Q: The target is an endolysin, an enzyme that breaks down bacterial cell walls: MDLNKKLVATGFAGALAAAATFIGPEEGLELKPYQDIGKVWTVCYGHTGKDVIPNKYYTQAACDALFKSDLWVSMSGVLRHTQGVTLPEPVLVSFTSFVYNVGENKFKTSTARSLLVQGKFVEACHQLPRWKFAAGLDCSVRANGCHGVWSRRLREEAYCMTGATSK

The starting antibody Fv is: VH: QVQLVQSGSELKKPGASVKVSCKASGYTFSISNMNWVRQAPGQGLEWMGWITTWFPFPTYAQGFTGRFVFSLDTSVSTAYLQISSLKAEDTAVYYCARPKFRKKKGGEPPHYYTVWGQGTTVTVSS VL: DIQMTQSPSTLSASVGDRVTITCRASQSIYLNLAWYQQKPGKAPKLLIYKASNLQSGVPSRFSGSGSGTEFTLTISSLQPDDFATYYCQQYLVQRFTFGQGTKLEIK

Predicted structure:
């Protein structure tokens, strides 16, 4: 591994650890697959995809491996679409959490991504609460049964702001 | 009943190292974060950081990046705080503390501490 | 970091008094506030979580209120066992900061 790759890998590993400590509690852990509000098969720390096997009990070790992989994918997605700008770690972690939850494609086309590339971190952080819908329902309305989606956006915004306003 | 039992008090000279242990018992060593909290004599509580069992990279509060190292040994359900190059200002009571177990996805993360160790006094004097 | 400021730093009161301790956050933490009681030589004990929810086993004379940036802990009728130091803590986001504490002393 050359020096540049080693330096990137070291910084990326540290940021992945920060992301794990933020996202793990947000996703929770479920060893048996279930369907979320959008009827998507989900297991472990919010893992989805064709590899989810309904009615299979997953081990803790299997869930941890999926979590590490999903974190890497999500953070890489944020970095791929914010080239040319260095994100403060809380900003990177918050948008990694966002991408982990809603997917890379939505981030790629978002106003938040455009603001990040311009270095407008405060403005980008404030975009997070706008992502308050799941399965067509406004999650800021408690009666819709998905308030956790909106409250997560608020925590992501709050953490993002700690990095965006540092100094 | 989850309990956290810490190692005994330590008297050290400046420049030495200390390793405080925090052993969990009464419930499986959890996937919850283990937190460290410092309290200097006559002072308030100060969050030092945390380490998780799923992804054992510690997170340190500002001012605790350097001489302070968190680690875990899940085989004996024990968390550790190591302080190197001890200074007089490291004299304090050090607590381990943990949040309530995560109950389900979608709830607020419970980062308040329902279980505390008894504290370990580290005294650094010449 | 989100800074937490308590007032007063010290409070003198008599048994039977109603006392109120205030905690302010440097930015909104919504309801993500906990209160702890600490007696000399002991670890802190959780009293209140989510601003107003009483932890199991805590006497009903303790109550919490507030949201956003301003929070209060109230003891409705002070008992001898309540002379201690009280801390608030935000847990919305790391770093999970504490207030500097309020020492409640016997008058």
């Amino acid at each position: 591994m050359d020096l540049n790759k080693k330096l990137v890998a070291t910084g990326f590993a540290g940021a992945l650890a920060a992301a794990a400590t933020f996202i793990g509690p947000e996703e929770g852990l479920e060893l048996k697959p279930y369907q979320d509000i959008g009827k998507v098969w989900t297991v472990c720390y919010g893992h989805t995809g064709k590899d989810v096997i309904p009615n299979k009990y997953y081990t803790q070790a299997a869930c941890d491996a999926l979590f590490k992989s999903d974190l890497w994918v999500s953070m890489s997605g944020v970095l791929r679409h914010t080239q040319g700008v260095t994100l403060p770690e809380p900003v990177l972690v918050s948008f990694t959490s966002f991408v982990y939850n809603v997917g890379e494609n939505k981030f790629k086309t978002s106003t938040a991504r455009s603001l990040l590339v311009q270095g407008k971190f405060v403005e980008a952080c404030h975009q997070l609460p706008r992502w308050k819908f799941a399965a067509g329902l406004d999650c800021s309305v408690r009666a819709n049964g998905c308030h956790g989606v909106w409250s997560r956006r608020l925590r992501e915004e709050a953490y993002c702001m700690t990095g965006a306003t540092s100094k | 009943q989850v309990q956290l039992v810490q190692s005994g008090s330590e008297l050290k000279k400046p420049g030495a190292s200390v390793k405080v242990s925090c052993k969990a018992s009464g419930y499986t060593f959890s996937i919850s974060n283990m937190n460290w909290v410092r309290q200097a004599p006559g002072q308030g509580l100060e969050w030092m950081g945390w380490i998780t069992t799923w992804f054992p990279f510690p997170t340190y509060a500002q001012g605790f990046t350097g001489r302070f190292v968190f680690s875990l040994d899940t085989s004996v359900s024990t968390a550790y705080l190591q302080i190197s190059s001890l200074k007089a200002e490291d004299t304090a009571v050090y607590y381990c503390a943990r949040p309530k177990f995560r109950k389900k996805k979608g709830g607020e993360p419970p980062h308040y501490y329902t279980v505390w160790g008894q504290g370990t006094t580290v005294t650094v004097s010449s | 970091d989100i800074q937490m400021t308590q007032s007063p730093s010290t409070l003198s009161a008599s048994v039977g008094d109603r006392v109120t301790i205030t905690c302010r956050a440097s930015q909104s933490i919504y309801l993500n506030l906990a209160w702890y009681q600490q007696k000399p030589g002991k670890a802190p004990k959780l009293l209140i979580y989510k601003a107003s929810n009483l932890q199991s086993g805590v006497p009903s004379r303790f109550s919490g209120s507030g949201s956003g940036t301003e929070f209060t802990l109230t003891i409705s009728s002070l008992q001898p066992d309540d002379f201690a130091t009280y801390y608030c803590q935000q847990y919305l986001v790391q770093r999970f900061t504490f207030g500097q504490g309020t020492k409640l002393e016997i008058k």

How does it sit?

A: Heavy-chain Trp54 and Phe55 rest on Ala20, Gly24, Pro25 and Tyr45, while light-chain Tyr30, Leu92 and Val93 cover the helix spanning Leu154 to Tyr159. Residues without a chain label are the target's, and numbering is sequential along each chain. All structures and outcomes here are computed, not measured.

Q: What are heavy-chain arginine 102 to lysine and tyrosine 112 to glycine likely to do to binding?

A: Likely enhance it, so this becomes the working design. Neither old residue holds a steady contact. The pose shifts, and heavy-chain Lys102 lies against Glu26 and Gly28, hydrogen-bonding to the backbones of Glu26 and Leu29. The glycine makes no lasting contact, but may help the loop settle.

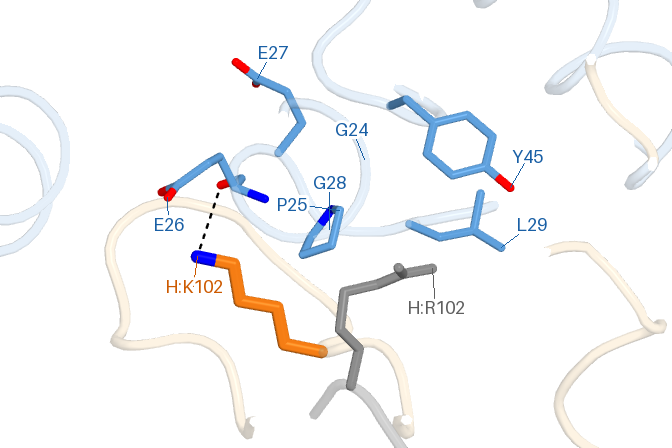
Heavy-chain arginine 102 (gray) to lysine (orange), with target residues including Glu26, Gly28 and Leu29 in blue. Only one of the repeated predictions is pictured each time, with dashes for its possible hydrogen bonds; only those that persist from model to model count as bonds in the text.

Q: With heavy-chain phenylalanine 101 to tyrosine and light-chain leucine 92 to arginine, does the mutant bind more tightly than the working design?

A: No, far less tightly, by prediction. The phenylalanine contacts Gly24, Pro25 and Tyr45, and the leucine Ala158 and Tyr159. Added polarity may suit these largely nonpolar patches poorly, but the mutant has no reliable pose to inspect.

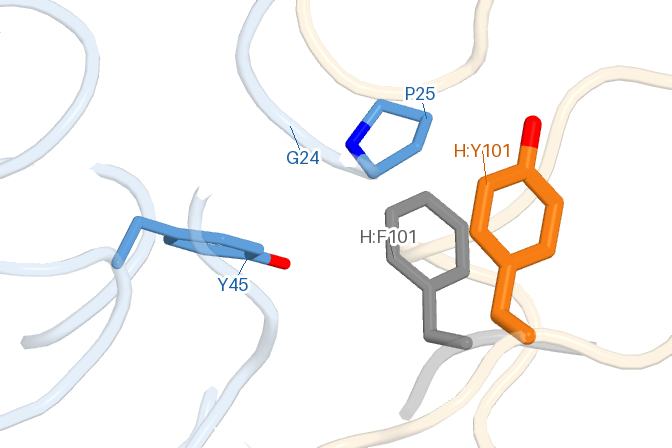
Heavy-chain phenylalanine 101 to tyrosine, beside Gly24, Pro25 and Tyr45.

Q: Is binding enhanced by heavy-chain phenylalanine 55 to tryptophan and lysine 104 to arginine, plus light-chain leucine 92 to valine?

A: No, predicted binding is diminished. The tryptophan reaches Ala13 but gives up Ala20, Lys68 and Leu71, perhaps being too bulky, and heavy-chain Trp54 loses hydrogen bonds to Tyr45 and Asp64. The valine keeps the leucine's partners, and the arginine's new salt bridge to Glu30 evidently doesn't compensate.

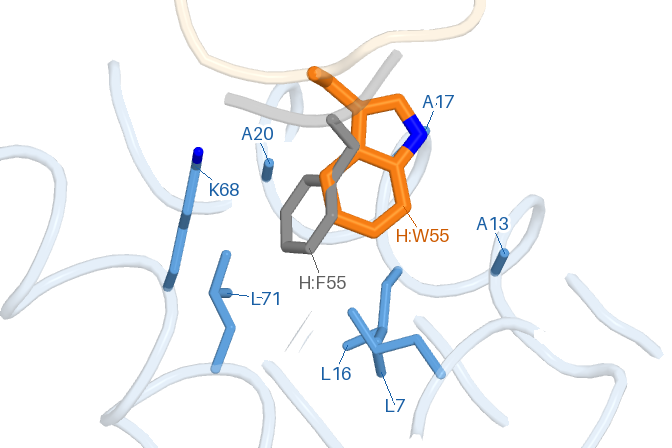
Heavy-chain phenylalanine 55 to tryptophan, near Ala13, Ala20, Lys68 and Leu71.

Q: Is the mutant with heavy-chain phenylalanine 57 to methionine and lysine 102 to asparagine worse at binding?

A: No, it's predicted to be comparable, and the working design stays. The methionine lets go of Ala13 and Gly14, and the asparagine loses the lysine's hydrogen bonds. The contacts don't explain why this costs so little.

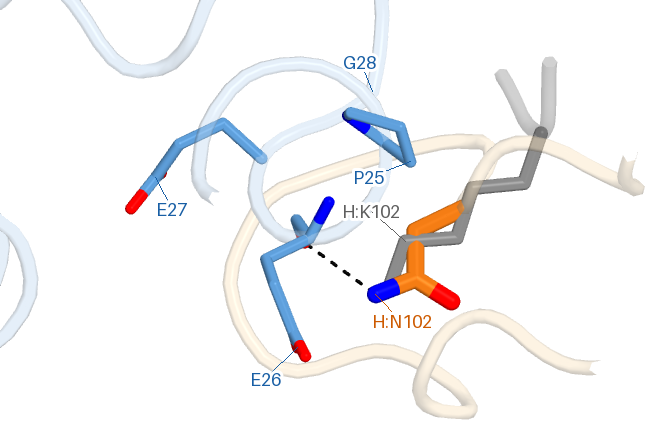
Heavy-chain lysine 102 to asparagine, beside Glu26 and Gly28.

Q: Do heavy-chain serine 30 to leucine and light-chain valine 93 to proline give enhanced affinity?

A: No, computed affinity is diminished. The leucine gains a contact with Gln60, and the proline trades Thr162 for Phe22. However, light-chain Leu92 leaves Ala158 and Tyr159, and light-chain Tyr30 leaves Leu154. Proline's rigid backbone may disturb the fit along that helix.

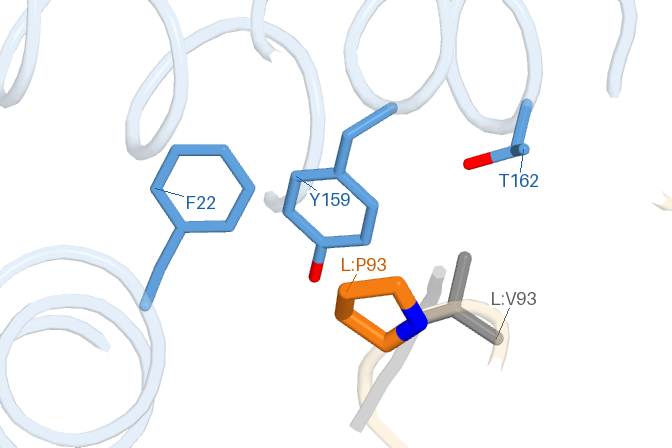
Light-chain valine 93 to proline, near Phe22, Tyr159 and Thr162.

Q: In the model, do light-chain tyrosine 30 to valine and asparagine 32 to aspartate tighten or loosen the complex?

A: They tighten the modelled complex, and both are kept. Where the asparagine only grazes Arg155, the negatively charged aspartate forms a salt bridge with it. The valine retains Leu154 but loses Arg155, so charge pairing is the likelier explanation.

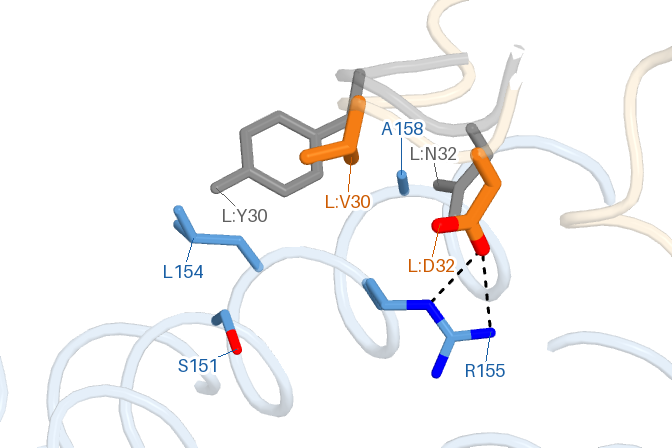
Light-chain tyrosine 30 to valine and asparagine 32 to aspartate, beside Leu154 and Arg155.

Q: What are heavy-chain phenylalanine 55 to isoleucine and light-chain aspartate 32 to asparagine likely to do to binding?

A: Likely diminish it. The phenylalanine nestles among Leu7, Leu16, Ala17, Ala20, Lys68 and Leu71, whereas the smaller, branched isoleucine reaches only Ala17. The neutral asparagine still touches Arg155 but cannot form the salt bridge. Either loss could matter.

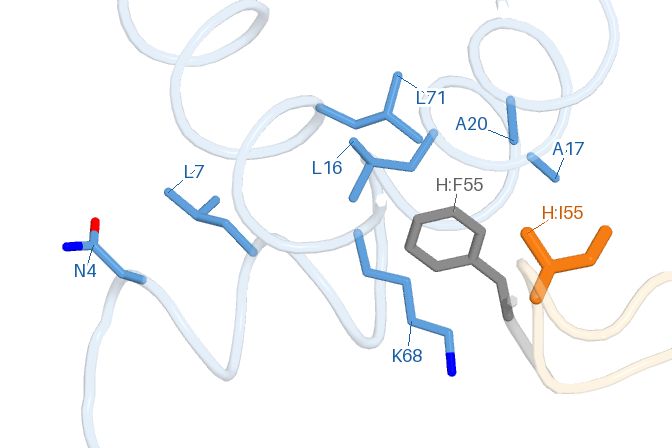
Heavy-chain phenylalanine 55 to isoleucine, near Leu7, Leu16, Ala17 and Leu71.

Q: With heavy-chain phenylalanine 101 to tryptophan, plus light-chain valine 30 to tyrosine and valine 93 to alanine, does the mutant bind more tightly?

A: Yes, more tightly in the model, making it the working design. The tryptophan adds Gly24 to Pro25 and Tyr45, the restored tyrosine adds Ser151 and Arg155 to Leu154, and the alanine meets Phe22 as well as Tyr159. Light-chain Gln27 also gains a hydrogen bond to Thr165. Broader coverage probably helps, though no single change can take the credit.

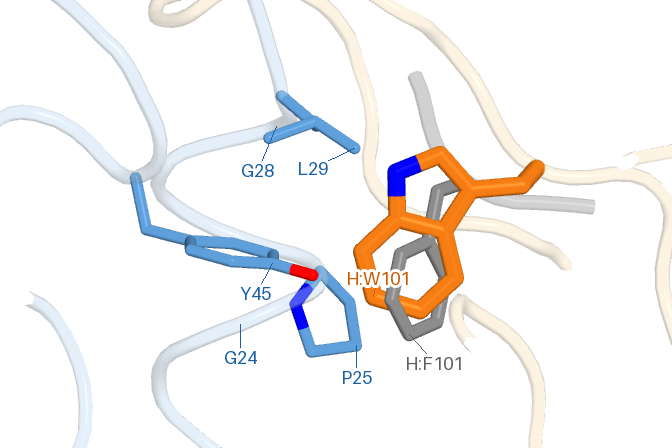
Heavy-chain phenylalanine 101 to tryptophan, beside Gly24, Pro25 and Tyr45.

Q: Is binding enhanced by heavy-chain tryptophan 101 to glycine, lysine 103 to arginine and proline 109 to glycine?

A: No, predicted binding is essentially unaltered, so none is kept. The glycines give up the tryptophan's contacts and the proline's hold on Pro25, Glu26 and Arg155. The arginine may offset this, turning glancing contacts into backbone hydrogen bonds with Leu29 and Glu30 and a salt bridge to Glu30.

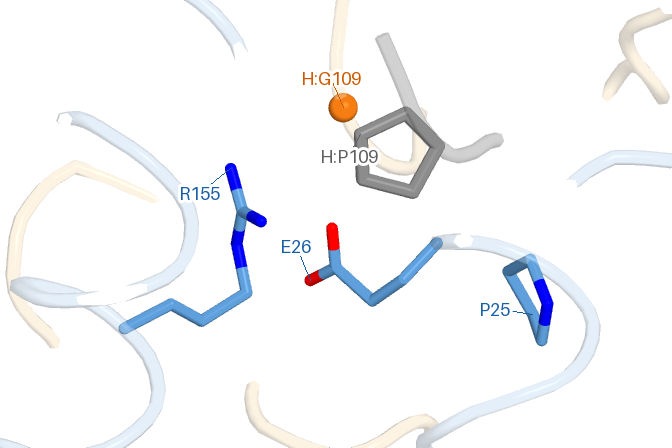
Heavy-chain proline 109 to glycine, near Pro25, Glu26 and Arg155.

Q: Is binding worse with heavy-chain lysine 104 to phenylalanine and proline 109 to valine, plus light-chain tyrosine 30 to glutamate?

A: Yes, it's predicted to be far worse. The lysine is peripheral, but the proline and tyrosine both lean on Arg155, so replacing them together may undo that patch. With no trustworthy pose for the mutant, the cause is uncertain.

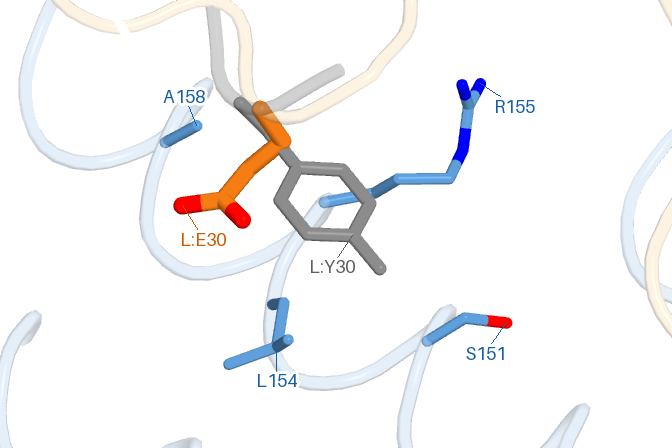
Light-chain tyrosine 30 to glutamate, beside Ser151, Leu154 and Arg155.

Q: Do heavy-chain lysine 104 to tyrosine, lysine 105 to tyrosine and glutamate 108 to threonine give enhanced affinity?

A: No, computed affinity is comparable, and the working design stands. The tyrosines, like the lysines, hardly engage the target. The glutamate's salt bridge to Arg155 disappears, but light-chain Asp32 regains its own, possibly compensating.

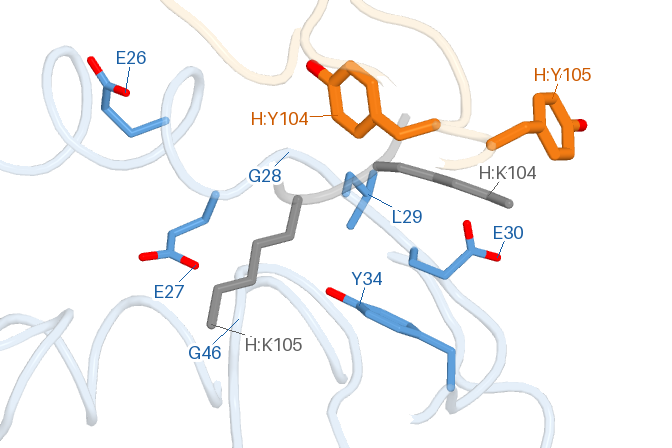
Heavy-chain lysines 104 and 105 to tyrosine, with Glu27, Gly28, Leu29 and Tyr34.

Q: Do heavy-chain asparagine 33 to proline and proline 110 to glycine tighten or loosen the complex?

A: Neither; the modelled complex is about as tight, and they aren't kept. The asparagine's faint touch on Thr21 and the old proline's contact with Pro25 both vanish, suggesting that they contribute little.

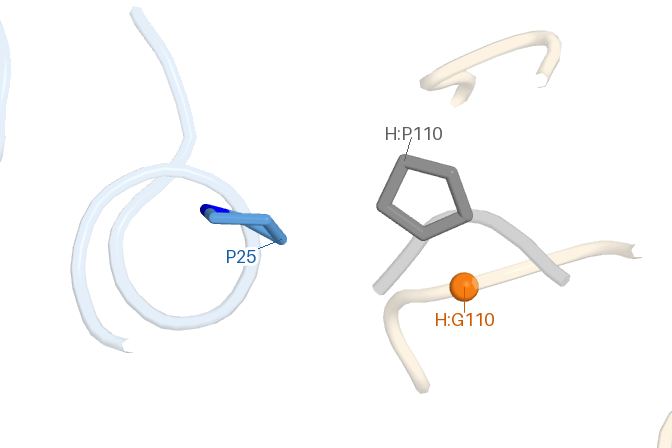
Heavy-chain proline 110 to glycine, beside Pro25.

Q: What are heavy-chain phenylalanine 57 to leucine and glutamate 108 to asparagine likely to do to binding?

A: Likely nothing, so the working design remains. The leucine only brushes Ala13, where the ring rests, and the asparagine drops the salt bridge to Arg155. The pose shifts, bringing heavy-chain Trp54 onto Leu7 and Leu16, which may balance heavy-chain Phe55 leaving Lys68 and Leu71.

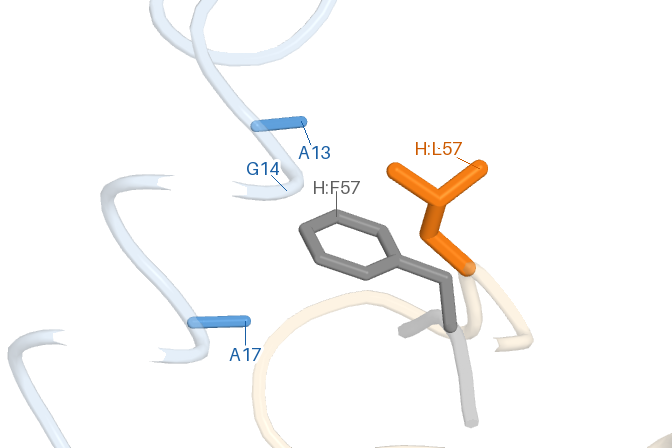
Heavy-chain phenylalanine 57 to leucine, near Ala13, Gly14 and Ala17.

Q: With heavy-chain phenylalanine 55 to tryptophan and tryptophan 101 to methionine, plus light-chain tyrosine 30 to histidine, does the mutant bind more tightly?

A: No, it's expected to bind far less tightly. The new tryptophan loses Ala20 and Leu71, the methionine loses Pro25 and Tyr45, and the histidine keeps only Leu154. Thinning several patches at once probably explains the large drop.

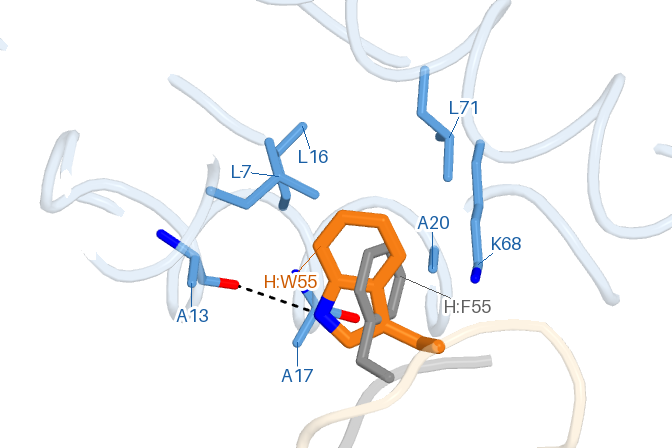
Heavy-chain phenylalanine 55 to tryptophan, near Leu7, Leu16, Ala20 and Leu71.

Q: Is binding enhanced by heavy-chain lysine 104 to histidine and proline 109 to methionine, plus light-chain tyrosine 30 to serine?

A: No, predicted binding is greatly diminished. The histidine stays peripheral, and the methionine keeps Pro25 and Glu26 but loses Arg155. The serine merely skims Ala158, apparently too small to replace a ring spanning Ser151, Leu154 and Arg155.

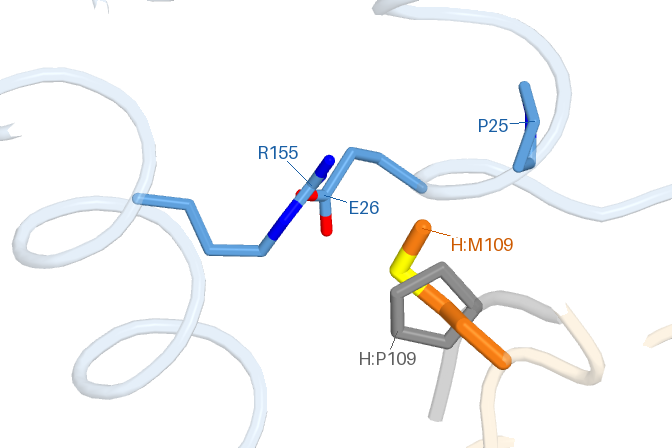
Heavy-chain proline 109 to methionine, beside Pro25, Glu26 and Arg155.

Q: Which design comes out best?

A: The one carrying heavy-chain Trp101, Lys102 and Gly112 with light-chain Asp32 and Ala93: VH: QVQLVQSGSELKKPGASVKVSCKASGYTFSISNMNWVRQAPGQGLEWMGWITTWFPFPTYAQGFTGRFVFSLDTSVSTAYLQISSLKAEDTAVYYCARPKWKKKKGGEPPHGYTVWGQGTTVTVSS VL: DIQMTQSPSTLSASVGDRVTITCRASQSIYLDLAWYQQKPGKAPKLLIYKASNLQSGVPSRFSGSGSGTEFTLTISSLQPDDFATYYCQQYLAQRFTFGQGTKLEIK

It is predicted to bind far better than the start, with a confidently modelled interface.

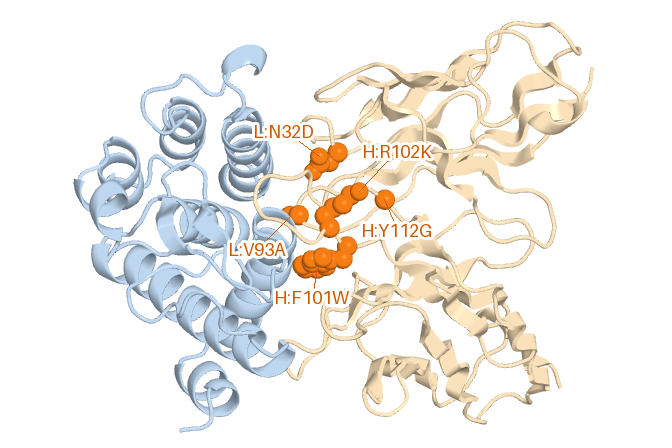
The final complex, with the target pale blue, the antibody pale orange and side chains differing from the start as orange spheres.

Q: What does this target want from a binder?

A: The predictions favor nonpolar coverage of three patches. Heavy-chain Phe55 fits among Leu7, Leu16 and Leu71, with heavy-chain Trp54 alongside. Heavy-chain Trp101 covers Pro25 and Tyr45, though it seems dispensable when nearby hydrogen bonds and a salt bridge step in. Light-chain Tyr30, Leu92 and the small Ala93 line the helix from Ser151 to Tyr159, where Arg155 favors heavy-chain Pro109 and an acidic partner, light-chain Asp32 or heavy-chain Glu108.

They disfavor tryptophan or isoleucine at heavy-chain 55 and, in the light chain, arginine at 92, proline at 93, and glutamate, histidine or serine at 30. Each of these appears only alongside other changes, so its individual cost is an inference.